Side-chain replacements in a minibinder against the bacterial ATP synthase epsilon chain

The binder, a 93-residue miniprotein, covers a strand edge and the adjoining loop on the epsilon chain of bacterial ATP synthase. This surface offers backbone groups for hydrogen bonding, with hydrophobic and charged side chains alongside. All structures and binding outcomes here are computational predictions, and none has been measured.

Target sequence: MKLSIATPLAIIVEVDEVAHLRAEDETGAFGILPGHADFLTALSLSVATWRDHTGREHHIALRGGTLEVRGGDTIRIATREAVADDDLRRLETEVLTSFRRRTEEEAQARLDAQRLYLAAIRQICRFLKPERPTGPPGASLVLPQDGLGS

Starting binder: GISERELREVALRVLRENGIEPESEEDFSATIIREPSGTLIARIEVAKAKIPIPEEELYYKLDAALSKYGVEPIPYYREKGRYTEFFFEIPRQ

Predicted complex (target, then binder):
Amino acid sequence: MKLSIATPLAIIVEVDEVAHLRAEDETGAFGILPGHADFLTALSLSVATWRDHTGREHHIALRGGTLEVRGGDTIRIATREAVADDDLRRLETEVLTSFRRRTEEEAQARLDAQRLYLAAIRQICRFLKPERPTGPPGASLVLPQDGLGS
Amino acid sequence: GISERELREVALRVLRENGIEPESEEDFSATIIREPSGTLIARIEVAKAKIPIPEEELYYKLDAALSKYGVEPIPYYREKGRYTEFFFEIPRQ
């Protein structure tokens, strides 16, 4: 089998004689051997392992992505980040922990941007609405509403 | 084609030849599944903890034994809970 692993910036791995690929998606770990039908799955944050024709294993940490098998002999992985290392323990501990943290930071940044956007919309809506009491609760003009100061 | 009993017997022989001794019915199963398309799939489940060799090696040994019965490879395996699942296609005669 032919294996290609790419990020948006570069091709990280391109090898021609892969006997076996082990990877992980949301359902768990799986292995692909030569002759597999066309297949597409979303990869989890995990370490993929392939075995070359000499029986040597190679490891790469993946920050999500997609795996596609074409023509029974071509595997293409597209991922946000990839780190290849001979030290599987380092990949599974240090590298994957760093990937999880980065993914969480990106998610938090998106949430913070969304909150900022919603806050801006609320501020604009205040300019479009009638004025409201600005004093302490219950100390200023009170309109009859269910909002009785507890 | 191969019966579910024959599938089980062949698979169990391969497991034993490779140092896997199922201690209970929960360690091993062999089932023939009919897909909606009408395709027959042989599914062999083995307790992950009982497999002392690489999963792809066990796959190839299962394939070699089953090919004698006209069973075709599905060159894929999956981990599901405590099991590794291996799949083969049973062609119609």

Binder residues 75 to 79 run along target residues 29 to 33, while the binder's second helix lies against target His20 and Leu33. Each variant carries replacements in the parent, the best binder so far.

The first variant changes glutamate 56 to proline, glutamate 72 to leucine and proline 75 to glycine. Glu56 touches target His20 and Leu33 and pairs with Arg51, Glu72 has no stable contact, and Pro75 covers target Leu33 through His36. Predicted binding is essentially unchanged, and the parent stays. Pro56 retains only His20, and Gly75 only the backbone bond to Leu33. New packing by binder residues 76 to 78 may compensate.

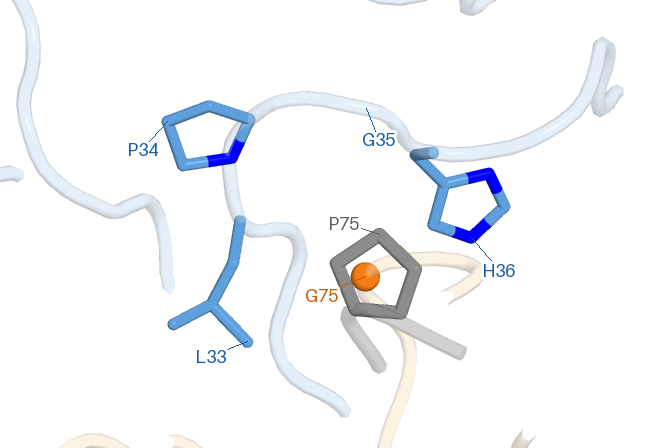
Proline 75 to glycine beside target Leu33 to His36, with the old side chain gray, the new orange and the target blue. The close-ups each come from a single predicted structure, whose polar contacts are dashed; the description keeps to bonds found in a majority of the models.

Isoleucine 74 to threonine comes next, with tyrosine 76 to leucine. Only Tyr76 holds steady contacts, with target Phe30 and His36. A large predicted loss follows. The binder cannot be placed reliably, perhaps because leucine fills less space here than the ring.

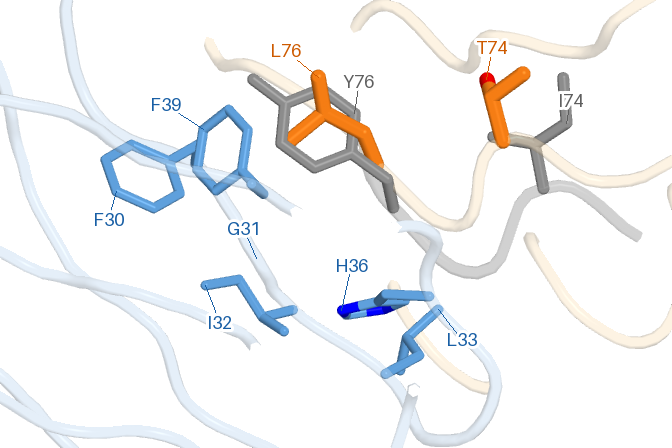
Isoleucine 74 to threonine and tyrosine 76 to leucine, near target Phe30, His36 and Phe39.

Tyrosine 76 to asparagine replaces the same ring, alongside proline 36 to serine in a binder loop without target contacts. The predicted loss is again large. No dependable complex emerges, and a small amide plausibly makes a poor partner for target Phe30.

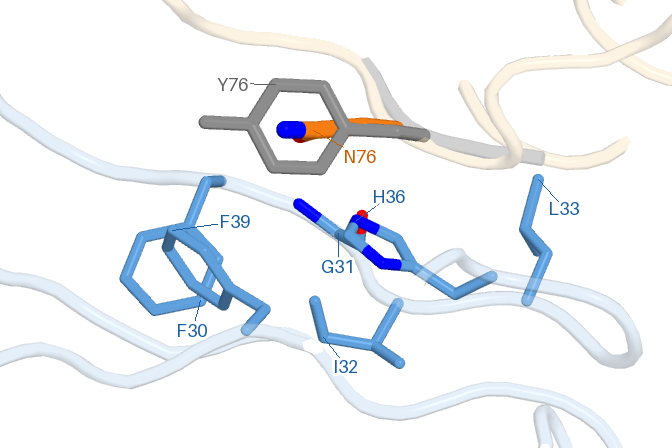
Tyrosine 76 to asparagine, near target Phe30 and His36.

Proline 75 to leucine alters the residue against the target loop, while arginine 78 to leucine replaces one that forms a salt bridge with target Asp25 and a hydrogen bond with Thr27. Together they bring a large predicted loss. The binding geometry is uncertain, but leucine can supply neither polar interaction.

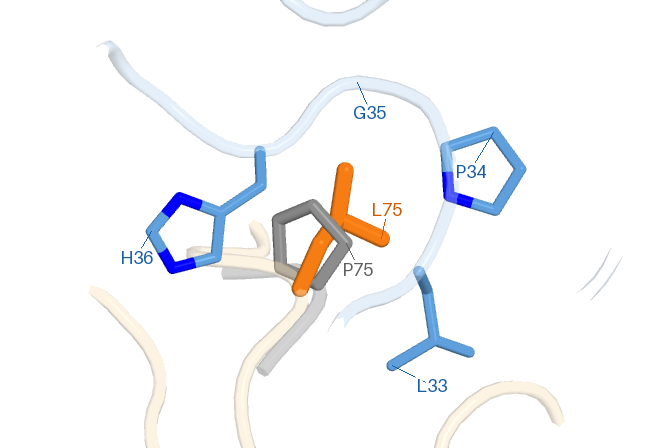
Proline 75 to leucine, beside target Leu33 to His36.

Glutamate 56 to proline and glutamate 72 to leucine return, now with lysine 80 to arginine. Of these, only Glu56 engages the target, at His20, Leu33 and Arg51. The result is a predicted gain, and all three enter the parent. Pro56 keeps the packing without the salt bridge, and binder Arg78 reaches target Phe30. Leu72 and Arg80 find no stable partner, so the contacts explain little of the gain.

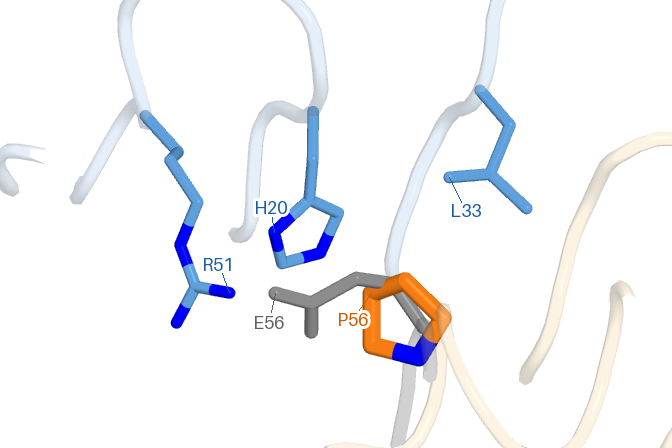
Glutamate 56 to proline, near target His20, Leu33 and Arg51.

The next variant combines proline 75 to aspartate, against the target loop, with tyrosine 77 to phenylalanine. Tyr77 hydrogen-bonds to target His20 and the Gly31 backbone and touches Phe30. Predicted binding suffers a large loss, with no trustworthy placement. Either a charge near hydrophobic target Leu33 or the missing hydroxyl could be responsible.

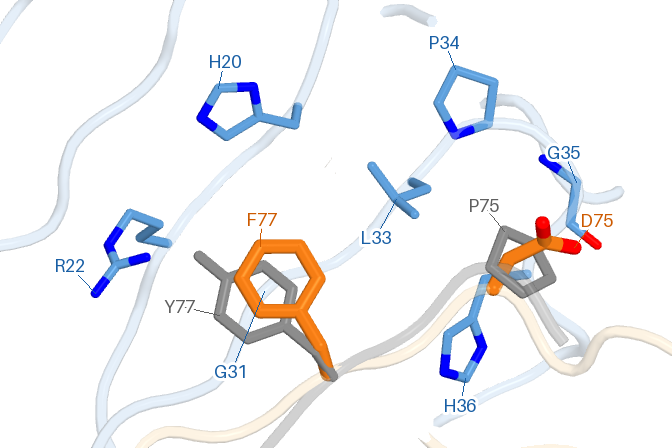
Proline 75 to aspartate and tyrosine 77 to phenylalanine, near target His20, Gly31 and Leu33.

Proline 75 to glycine is then paired with tyrosine 76 to leucine, where the old residues cover target Leu33 through His36 and Phe30. This yields a predicted gain and a new parent. Gly75 keeps the backbone bond, Leu76 lies against target Phe30 and Phe39, and binder Leu72 and Ile74 reach target His36 and Ala37, respectively. Glycine may let the loop settle closer, although neither replacement can be credited alone.

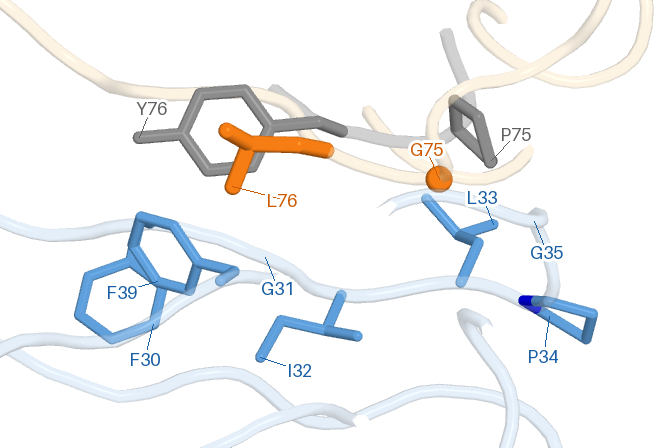
Proline 75 to glycine and tyrosine 76 to leucine, near target Phe30, Leu33 and Phe39.

Tyrosine 60 to arginine and leucine 76 to arginine replace a helix residue on target Leu33 and the partner of the two target phenylalanines. The pair produces a large predicted loss. Arg60 still touches Leu33, but Arg76 loses Phe30, suggesting that charge suits this aromatic patch poorly.

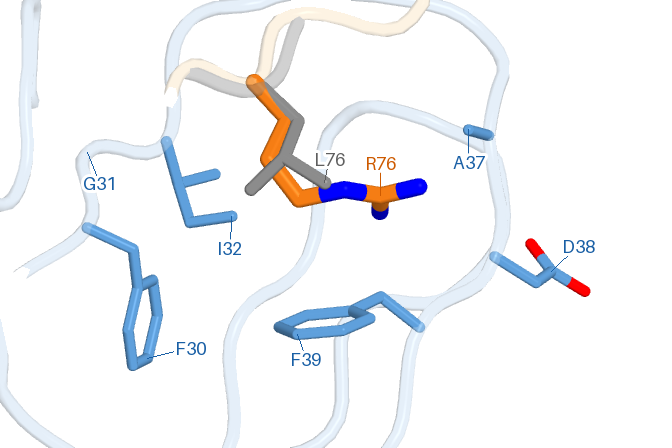
Leucine 76 to arginine, near target Phe30 and Phe39.

Glycine 75 to tyrosine, leucine 76 to serine and glutamate 89 to isoleucine affect contacts with target Leu33, the phenylalanines and His36, respectively. A large loss is predicted, and the complex is poorly defined. Tyrosine may crowd the loop, while serine offers little hydrophobic surface.

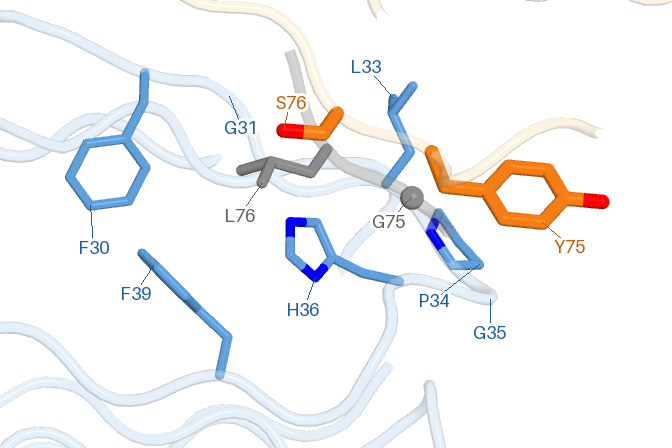
Glycine 75 to tyrosine and leucine 76 to serine, near target Phe30, Leu33 and Phe39.

Another variant takes isoleucine 74 to leucine, arginine 78 to phenylalanine and arginine 80 to glutamine. Ile74 touches target Ala37, Arg78 engages target Asp25, Thr27 and Phe30, and Arg80 grazes Thr27. The predicted loss is large. With no reliable structure, removal of the charge facing Asp25 is only a plausible cause.

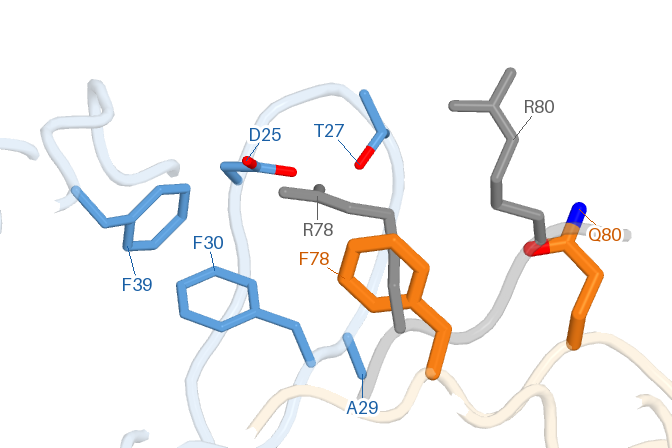
Arginine 78 to phenylalanine and arginine 80 to glutamine, near target Asp25, Thr27 and Phe30.

Alanine 47 to proline changes a binder strand residue without target contacts, and leucine 72 to glycine one resting on target His36. They give a large predicted loss. Position 72 loses its contact, and binder Leu76 leaves both target phenylalanines. A looser loop or a proline-distorted strand could account for this.

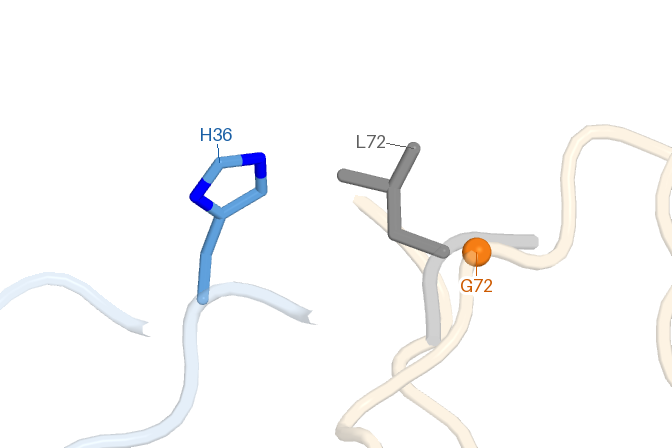
Leucine 72 to glycine, beside target His36.

Leucine 72 to histidine and proline 73 to isoleucine both concern target His36, which Leu72 touches and the Pro73 backbone hydrogen-bonds. Here too the predicted loss is large. The binder's position becomes uncertain, possibly because proline helps to shape this loop.

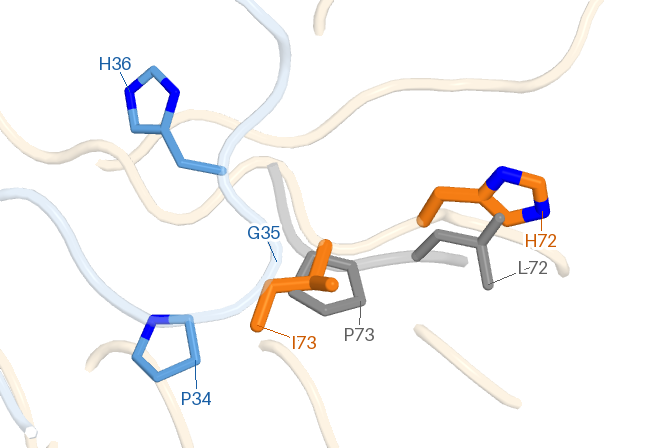
Leucine 72 to histidine and proline 73 to isoleucine, beside target Pro34 to His36.

Isoleucine 74 to leucine, at target Ala37, recurs with tyrosine 77 to isoleucine and glutamate 79 to methionine. Tyr77 contacts target His20, Gly31 and Leu33, and Glu79 engages target Arg22 and Ala29. The variant shows a large predicted loss and no credible binding mode. Methionine cannot form the salt bridge to Arg22, which may contribute.

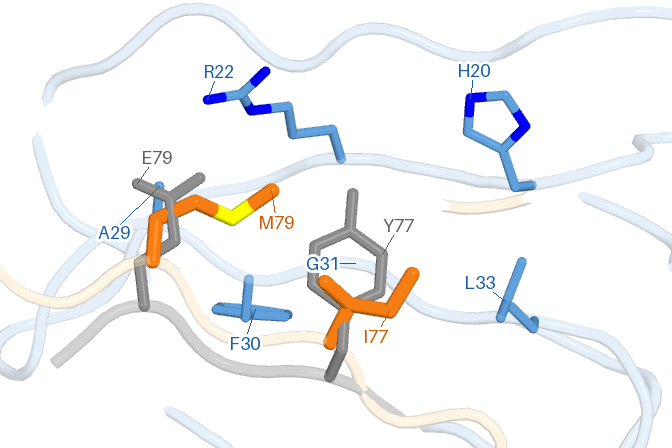
Tyrosine 77 to isoleucine and glutamate 79 to methionine, near target His20, Arg22 and Gly31.

Glycine 75 to tyrosine with leucine 76 to asparagine revisits the partners of target Leu33, Phe30 and Phe39. A large predicted loss results. The arrangement is unresolved, but bulk at 75 and polarity at 76 are again likely causes.

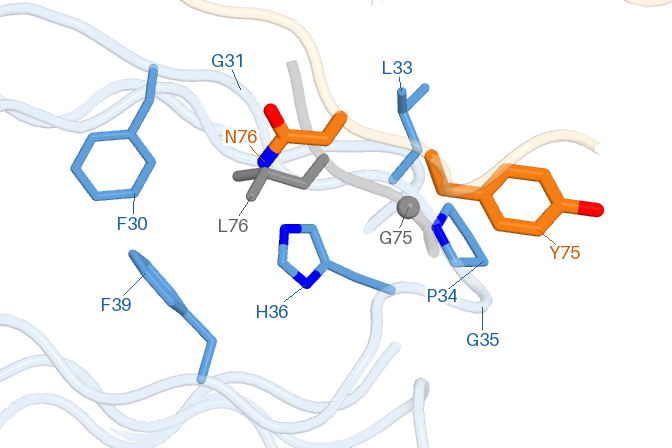
Glycine 75 to tyrosine and leucine 76 to asparagine, near target Phe30, Leu33 and Phe39.

Isoleucine 74 to glycine and leucine 76 to tyrosine change the side chains on target Ala37 and the phenylalanines. There is a predicted loss, though less severe. Tyr76 retains both rings, but Gly74 only brushes target Gly35 and Ala37, and binder Leu72 leaves target His36, pointing to weaker loop packing.

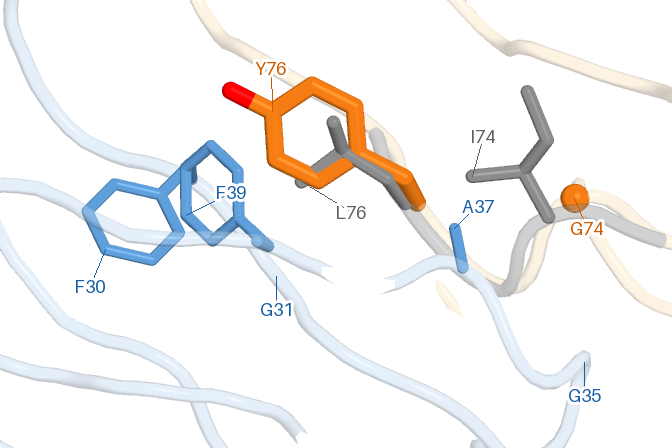
Isoleucine 74 to glycine and leucine 76 to tyrosine, near target Phe30, Ala37 and Phe39.

Tyrosine 60 to arginine, on target Leu33, now accompanies isoleucine 74 to threonine, on target Ala37. A predicted gain carries both into the parent. Each keeps its packing, Thr74 adds a backbone hydrogen bond to Ala37, and binder Pro73 meets target Gly35. The added bond may extend the pairing between the chains. Both replacements appeared in earlier losses, so their effects probably depend on their neighbours.

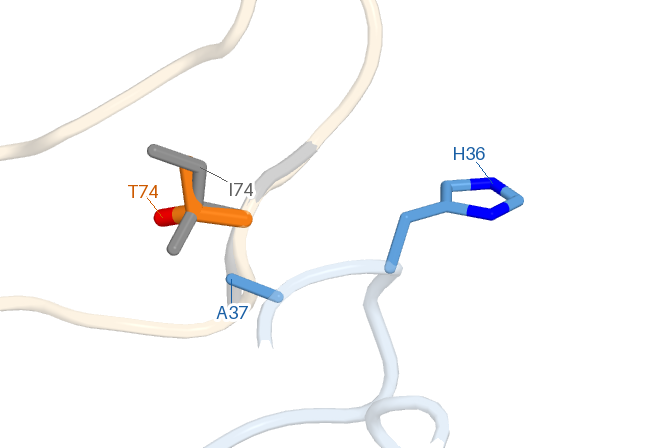
Isoleucine 74 to threonine, beside target His36 and Ala37.

Leucine 76 to asparagine, tyrosine 77 to serine and arginine 78 to tryptophan rewrite the strand that contacts the target's phenylalanines, Leu33 and Asp25. The outcome is a large predicted loss without a dependable placement, probably because packing and a salt bridge go together.

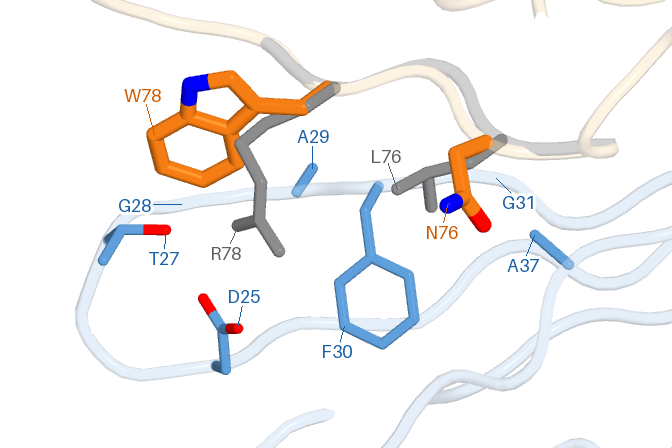
Leucine 76 to asparagine and arginine 78 to tryptophan, laid onto the parent's pose near target Asp25, Thr27 and Phe30.

Leucine 7 to isoleucine and glutamate 35 to aspartate fall in the binder's first helix and strand, neither steadily touching the target. Predicted binding stays about level, and the parent is kept. Binder Arg78 loses its bonds to target Asp25 and Thr27, a distant effect that the contacts do not explain.

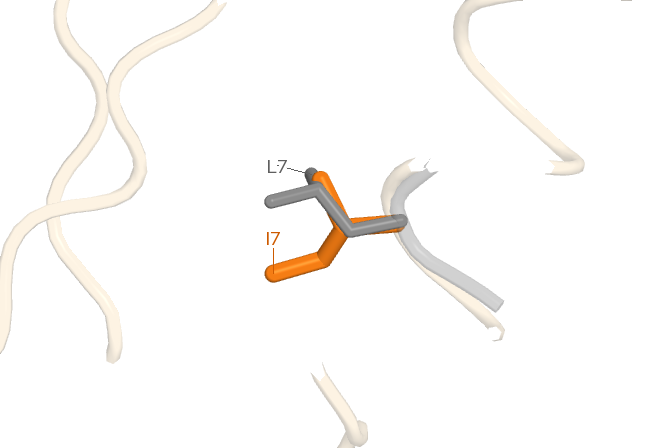
Leucine 7 to isoleucine, with no target residue close enough to draw.

The best design therefore carries Pro56, Arg60, Leu72, Thr74, Gly75, Leu76 and Arg80, and shows a large predicted gain over the start, with a confidently modelled interface.

Final binder: GISERELREVALRVLRENGIEPESEEDFSATIIREPSGTLIARIEVAKAKIPIPEPELYRKLDAALSKYGVLPTGLYRERGRYTEFFFEIPRQ

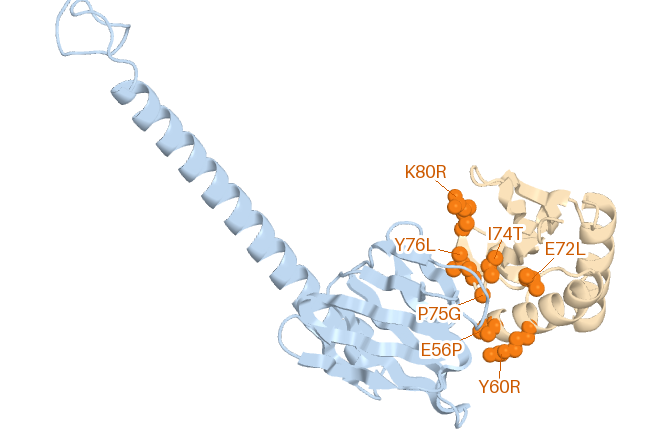
The final complex, with the target pale blue, the binder pale orange and side chains that differ from the start as orange spheres.

The predictions favor a binder whose residues 73 to 79 pair, backbone to backbone, with target Ala29, Gly31, Leu33, His36 and Ala37. In the binder's loop, the preferred combination is leucine at 72, proline at 73, threonine at 74 and glycine at 75. Its strand does best with a hydrophobic residue at 76 for target Phe30 and Phe39, tyrosine at 77 over target Gly31 and Leu33, arginine at 78 for target Asp25, and glutamate at 79 for target Arg22. Helix positions 56, 59 and 60 add packing against target His20 and Leu33.

The predictions disfavor bulk or charge at 75, small polar or charged residues at 76, glycine at 72 or 74, and uncharged replacements at 78 or 79. Because every variant combines replacements, these preferences are inferences that hold most securely in this loop context.